The target is a Paramecium protein containing the C-terminal domain of translation elongation factor IF5A.

Target sequence: MLYNLIPGKQSYLEKVQNVKQGDYLLFKDEPYKILKGQVKMSSHGICAYFKVEHAFSKQILEDKFHSNGYLEIPVIQFEEYNLVGINDDDFLSLLKSNGTIREDLKMPIYKELSNKIKMWFEDGKVIIVQIMKYLDKEEVFDARCDE

Starting minibinder, 84 residues: SRRERIRRIVERLIDEYRKFVEAEGDEPGFSFDWDNILEVFVDLIGQLSREDREELVDRLEGFLSESEDGRDFIRRLRRRLRER

Predicted structure:
């Protein structure tokens, strides 16, 4: 009964064996996408090692990341907004489906994406911004344009 | 004895390896470093008696024979152990 009312669960532990390519893991409270894992052995044991990509900076790391055979997995949600303005401090004006505007999120830190958003905006394109929600945080994750 | 310790290490490695093989599904987040795993088993199993070698390889085959990669691994392992 309490699972419908589970308060504030923002991540969970998962057996290393159960992860899929493209899943996210948490490392130092940041989401990293699993690109590639490899299971290796020594006389001391068997272990999976992963190549991962930071969800926002695209930084590549390689490590085992797990503790006692478990990885921490973030509960992730995505939301989309229309971009209606880029403010002086690189905060974005984002239009929700209900017609309200939020202005608390900044341009992505990944330069390739931020440059594309800026270029599309200056060209007058219709821009949809995708936000990732994780650990009570929200960041610009991706964007696309129609024209 | 040293051989008994090595056998216990191999048995533990086999059990842990089985867990990864049996958990493998569609689009797993990992692949196996077959060459690395082969070398570890060759080095450790090769230190055991012929009877123990056969028993432990049979245990590995028990869960590896369902895939072509697993069958190839067992063939390679048996070849390497004969060379010792």
């Amino acid at each position: 009964m309490l699972y419908n009312l589970i308060p504030g669960k923002q991540s969970y532990l998962e057996k290393v064996q159960n992860v899929k390519q493209g899943d996210y893991l948490l490392f130092k409270d940041e989401p990293y996408k699993i690109l590639k894992g490899q299971v290796k052995m020594s006389s001391h044991g068997i272990c999976a090692y992963f190549k991962v990509e930071h969800a926002f900076s695209k930084q590549i790391l390689e490590d085992k990341f797990h503790s006692n055979g478990y990885l921490e997995i973030p509960v992730i949600q995505f939301e989309e907004y229309n971009l209606v303005g880029i403010n002086d401090d690189d905060f974005l004006s984002l239009l929700k489906s209900n017609g309200t505007i939020r202005e608390d999120l900044k341009m992505p830190i990944y330069k390739e994406l931020s440059n594309k958003i800026k270029m599309w905006f200056e060209d007058g394109k219709v821009i949809i911004v995708q936000i990732m929600k994780y650990l009570d945080k929200e960041e610009v994750f991706d964007a696309r344009c129609d024209e | 004895s040293r051989r008994e310790r090595i056998r216990r290490i191999v048995e533990r490695l086999i059990d842990e390896y089985r867990k990864f093989v049996e958990a493998e599904g569609d689009e797993p987040g990992f692949s196996f470093d077959w060459d690395n795993i082969l070398e570890v088993f060759v080095d450790l199993i090769g230190q055991l008696s012929r009877e123990d070698r056969e028993e432990l390889v049979d245990r590995l085959e028990g869960f590896l024979s369902e895939s072509e990669d697993g069958r190839d691994f067992i063939r390679r392992l048996r070849r390497r152990l004969r060379e010792r």

The site centres on a target strand, Gly37 to Met41, which offers backbone hydrogen bonds. Target Val39, Met41 and Ile46 provide hydrophobic surface, flanked by polar Gln17 and Lys20. All structures and binding outcomes here are computed by a model, not measured.

## Trial 1

What does Y17L+K19V do in the binder's first helix?

Prediction: Affinity rises. Leu17 keeps target Ile46 but gives up Met41, while Val19 rests against target Gln17, which lysine only grazed. Closer packing may outweigh the hydrogen bonds lost from the following loop. Both substitutions carry forward.

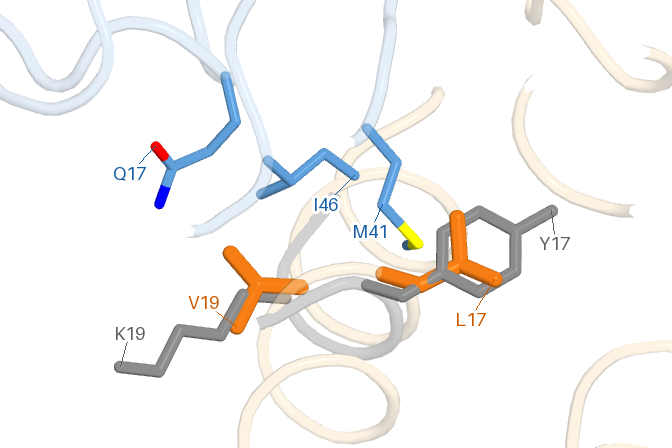
Y17L+K19V near target Gln17, Met41 and Ile46, with old side chains gray, new ones orange and target residues blue. Dashes in these pictures mark polar contacts in a single prediction; the discussion ignores those that don't recur across predictions.

## Trial 2

How does E16K+F32W compare with the best design so far?

Prediction: Affinity falls sharply. Lys16 still touches target Ile46 but loses glutamate's hydrogen bond to its backbone, plausibly because lysine cannot accept one. Trp32 keeps target Val39, though its bulk may also matter.

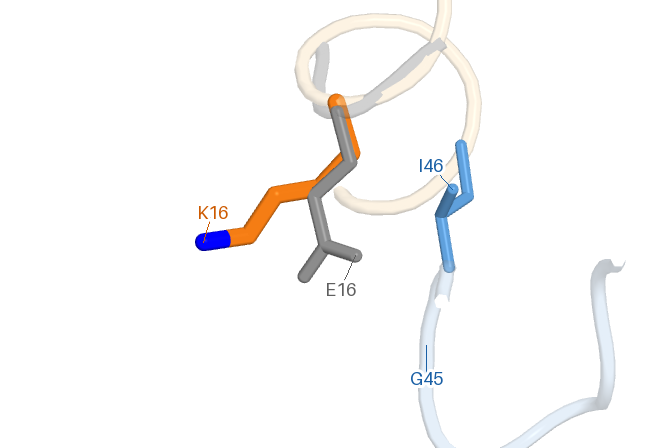
E16K beside target Gly45 and Ile46.

## Trial 3

What about L13D+F20Y+F32L+L44M?

Prediction: The set is expected to hurt. Tyr20 adds a hydrogen bond to target Ser67's backbone and Leu32 retains target Val39, but Asp13 loses target Gly45 and Met44 leaves target Ser43. A charge beside hydrophobic target Met41 may also be costly.

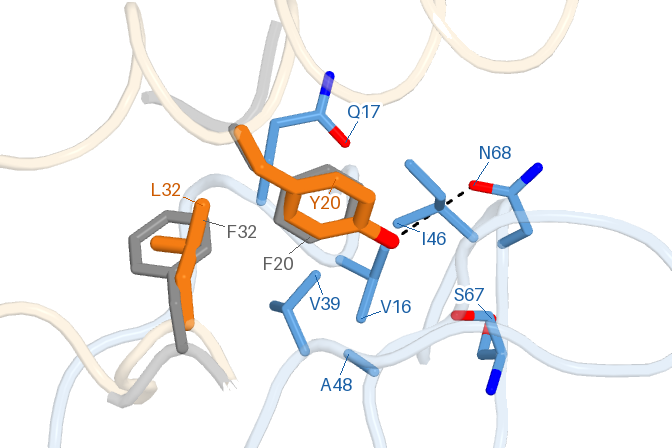
F20Y+F32L with target Val39, Ile46 and Ser67.

## Trial 4

How does F20H+E24Q+F32H+I37W fare?

Prediction: Affinity drops steeply, and no reliable binding position emerges. Binder Phe20, Phe32 and Ile37 had covered hydrophobic surface including target Val39 and Met41, which polar histidines may suit poorly.

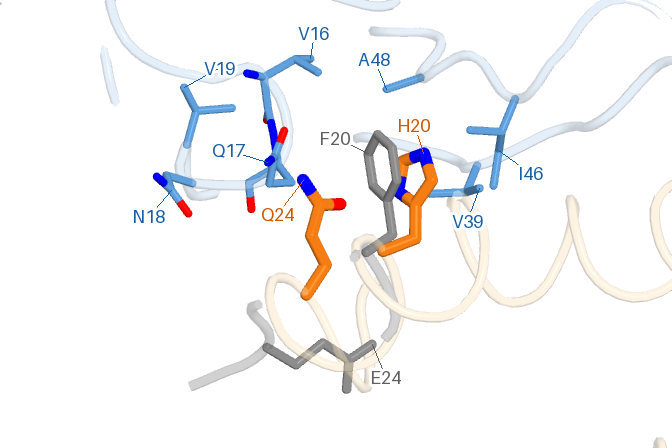
F20H+E24Q laid onto the earlier pose, near target Gln17, Val39 and Ile46.

## Trial 5

Does F20M+D26N change anything?

Prediction: Affinity falls. Binder Phe20 reached target Val16, Gln17, Val39, Ile46 and Ala48, whereas methionine here reaches only Gln17. Binder position 26 has no lasting contact either way, so lost packing is the likelier cause.

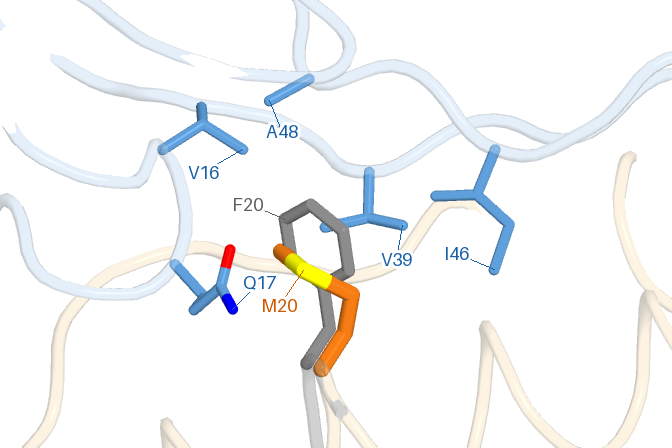
F20M among target Gln17, Val39 and Ile46.

## Trial 6

What follows from F20Q+F30V?

Prediction: A large fall in affinity. Gln20 retains only target Ile46. On the binder's strand, Val30 gains target Gln38 but loses Gln17, Val39 and Ala48. Together they probably leave too much hydrophobic surface uncovered.

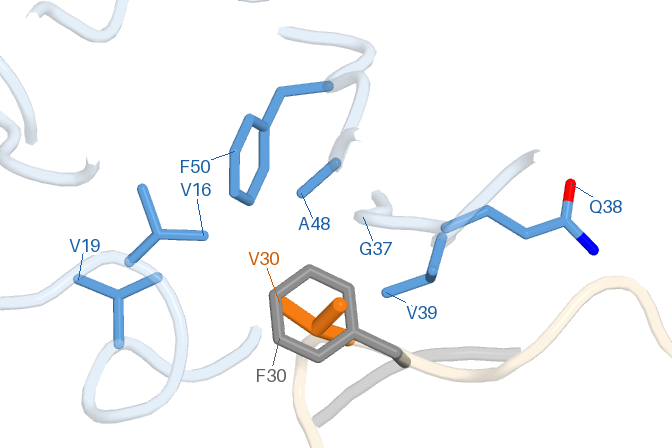
F30V near target Gly37, Gln38 and Phe50.

## Trial 7

What does F41K do in the second helix?

Prediction: It is expected to hurt badly, leaving the binder's placement uncertain. Binder Phe41 lay against target Met41, and charged lysine is probably a poor partner for that oily side chain.

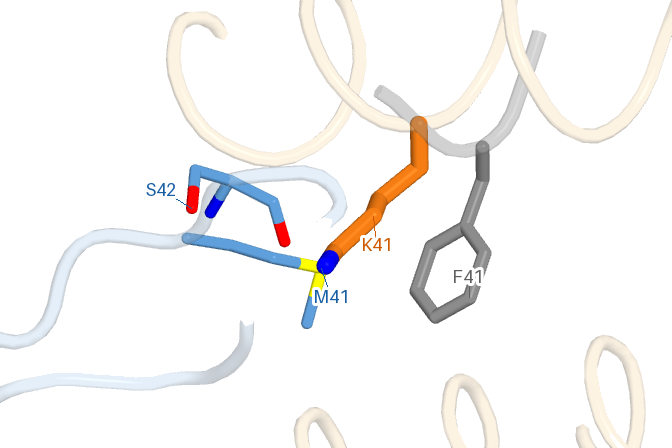
F41K laid onto the earlier pose, beside target Met41 and Ser42.

## Trial 8

Does D72N matter in the fourth helix?

Prediction: Affinity holds about level. Neither side chain engages the target. A hydrogen bond appears between binder Arg12 and target His44's backbone, without evident benefit.

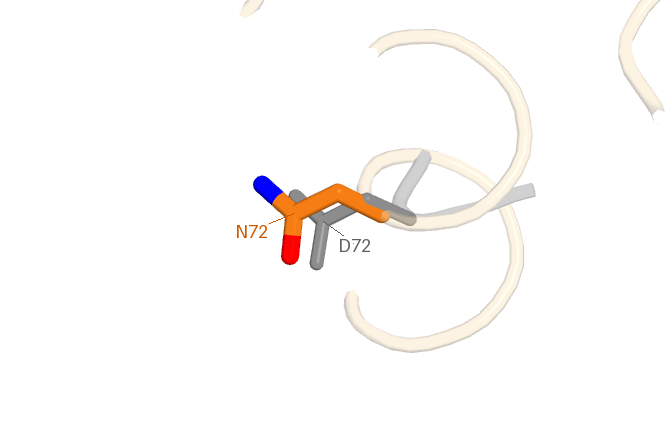
D72N, with no target residue nearby.

## Trial 9

Where does E16Q+L17E+F30N+V40Q lead?

Prediction: Affinity falls heavily, and the complex cannot be modelled with confidence. Binder Leu17, Phe30 and Val40 all turn polar, presumably weakening packing around target Ile46, Phe50 and Met41.

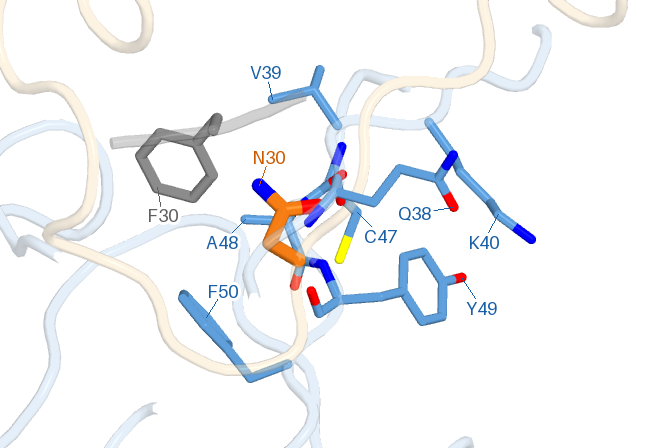
F30N laid onto the earlier pose, near target Val39, Ala48 and Phe50.

## Trial 10

How about E24F, late in the first helix?

Prediction: It is expected to help. Glutamate only brushed target Lys20, but the ring settles against target Gln17 and Val39, probably burying more surface. Binder Phe30 trades those same residues for target Lys20. Phe24 carries forward.

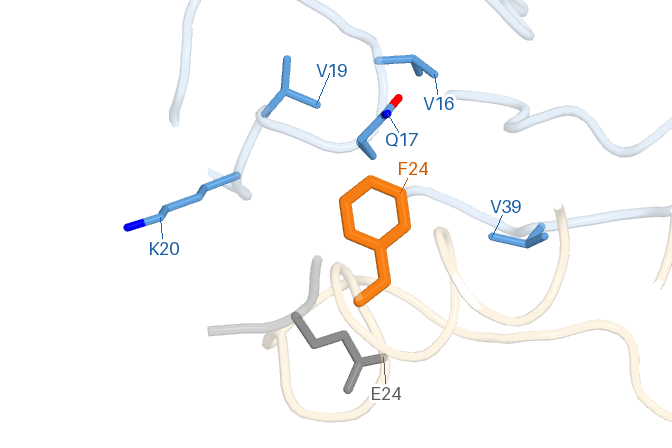
E24F with target Gln17, Lys20 and Val39.

## Trial 11

What happens with F32M+N36L+I37M+F41Y?

Prediction: Affinity falls sharply. The binder shifts: Met32 leaves target Val39, while Leu36 and Met37 meet target Gly99 and Asn98. Leucine's side chain cannot replace asparagine's hydrogen bond to target Met41's backbone, which may contribute.

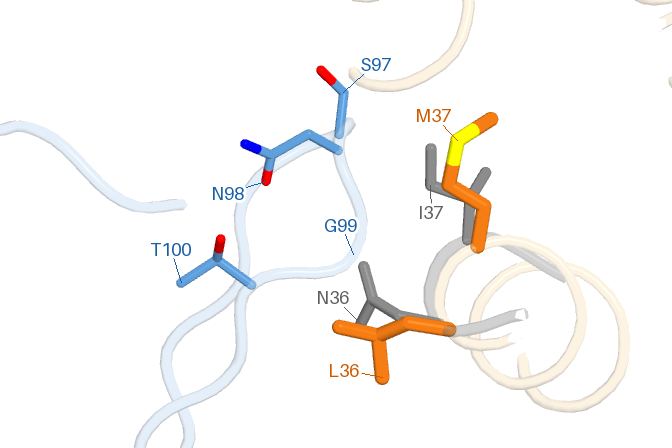
N36L+I37M near target Asn98 and Gly99, with the old binder laid onto the new pose.

## Trial 12

What is the effect of R3L?

Prediction: Affinity is essentially unchanged. This end of the first helix makes no sustained target contact, whether the side chain is charged or hydrophobic.

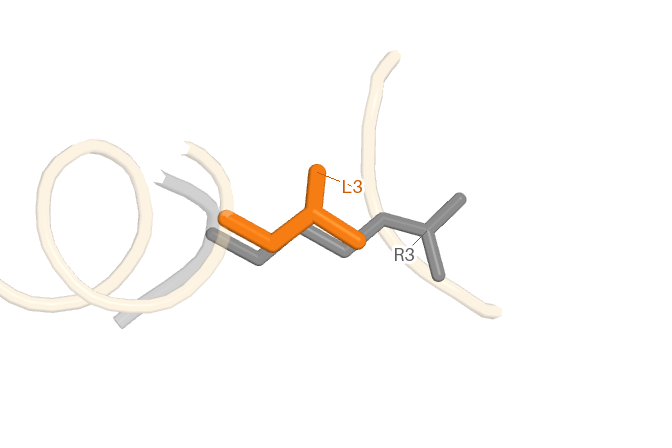
R3L, with no target residue in range.

## Trial 13

And A23G, further along that helix?

Prediction: Affinity stays about the same. Removing the methyl group loosens contact with target Gln17, but binder Phe24 picks up target Val16 and Ala48, perhaps compensating. Alanine stays.

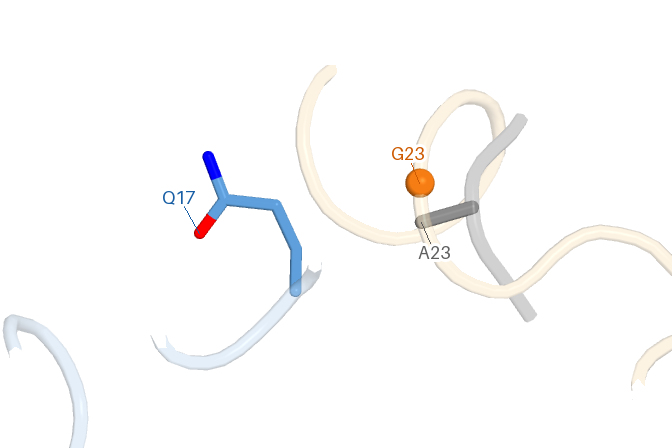
A23G beside target Gln17.

## Trial 14

How does E16F+L17I+N36L+F41M compare?

Prediction: The combination is expected to hurt severely, with no dependable placement. Binder Glu16 and Asn36 had hydrogen bonded to the target backbone at Ile46 and Met41. Hydrophobic side chains cannot do that, a plausible part of the loss.

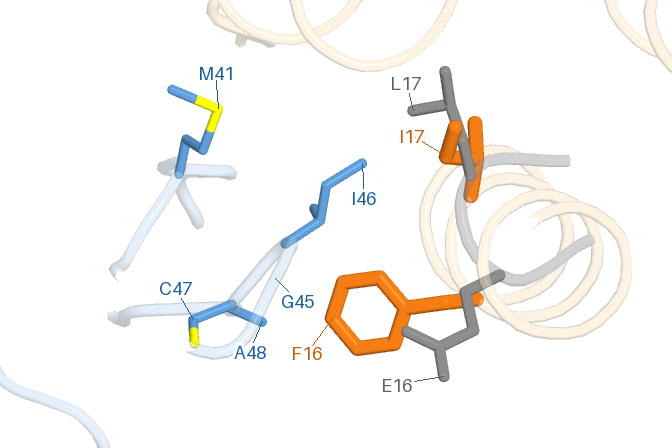
E16F+L17I near target Met41 and Ile46.

## Trial 15

What comes of F20H+F32Y?

Prediction: A steep fall in affinity. His20 keeps target Ile46 but loses Val16 and Val39, while Tyr32 stays on target Val39. Both rings become more polar, which may suit this hydrophobic patch poorly.

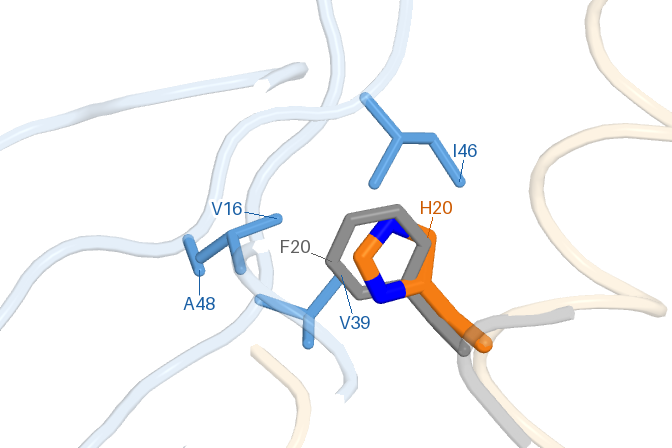
F20H with target Val16, Val39 and Ile46.

## Trial 16

What does R2Y+I9T+F20M+V40S do?

Prediction: Affinity rises, and all four substitutions carry forward. Met20 keeps target Val39 and Ile46, loses Val16 and adds Cys47 and Asn68. Ser40 keeps target Met41, while Tyr2 and Thr9 sit off the interface. Methionine packed far less widely in trial 5, so its new neighbour Phe24 may help seat it, but no single substitution can take the credit.

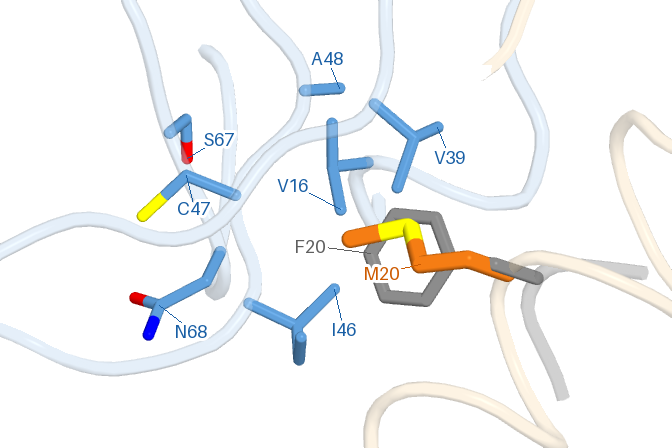
F20M among target Val39, Ile46, Cys47 and Asn68.

## Trial 17

How does L17Y+F30H fare?

Prediction: Affinity falls a long way. Tyr17 still touches target Ile46. His30 hydrogen bonds to target Gly37's backbone but loses target Lys20 and Phe50, suggesting that the bond does not repay the lost packing.

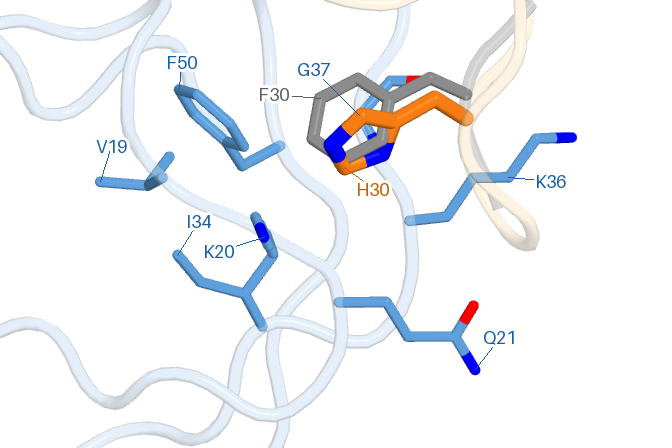
F30H near target Lys20, Gly37 and Phe50.

## Trial 18

What about P28Y, in the loop before the binder's strand?

Prediction: Affinity hardly moves. Proline only skims target Gln21 and tyrosine finds no stable partner, so proline stays.

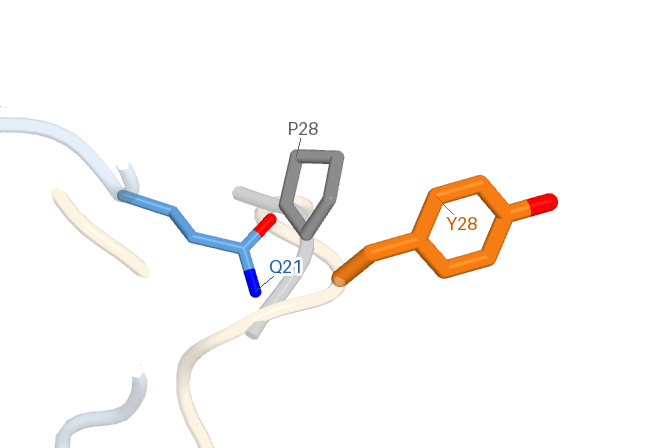
P28Y beside target Gln21.

## What this target wants

The best design comes from trial 16 and carries R2Y+I9T+Y17L+K19V+F20M+E24F+V40S. Its interface is confidently modelled, and its predicted affinity is far above the starting design's.

Final sequence: SYRERIRRTVERLIDELRVMVEAFGDEPGFSFDWDNILESFVDLIGQLSREDREELVDRLEGFLSESEDGRDFIRRLRRRLRER

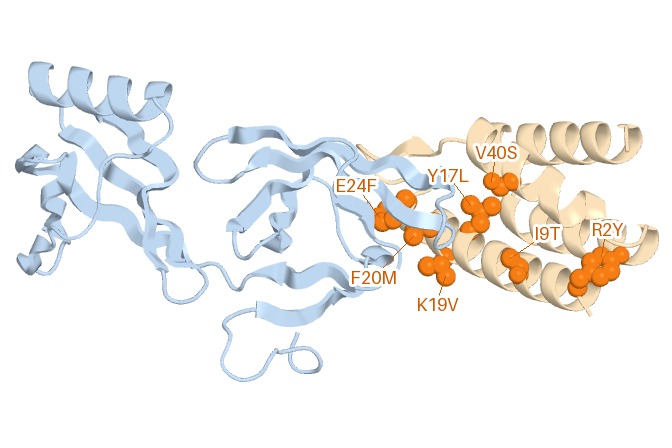
The final complex, with the target pale blue, the binder pale orange and substituted side chains as orange spheres.

The predictions favor a binder whose backbone at Gly29, Ser31 and Asp33 pairs with target Gly37 and Val39, surrounded by hydrophobic packing. Binder Leu13 and Leu17 cover target Met41 and Ile46, while phenylalanines at binder positions 24, 30 and 32 meet target Gln17, Phe50 and Val39 respectively. Of the gains, only Phe24's is isolated. Binder position 20 suits phenylalanine or, in some surroundings, methionine. Binder Glu16 and Asn36 supply polar side chains that bond to the target backbone.

The predictions disfavor lysine at binder position 41. On the weaker evidence of combined substitutions, they also argue against histidine or glutamine at binder position 20, small or polar residues at 30, and replacing Glu16, Phe32 or Asn36.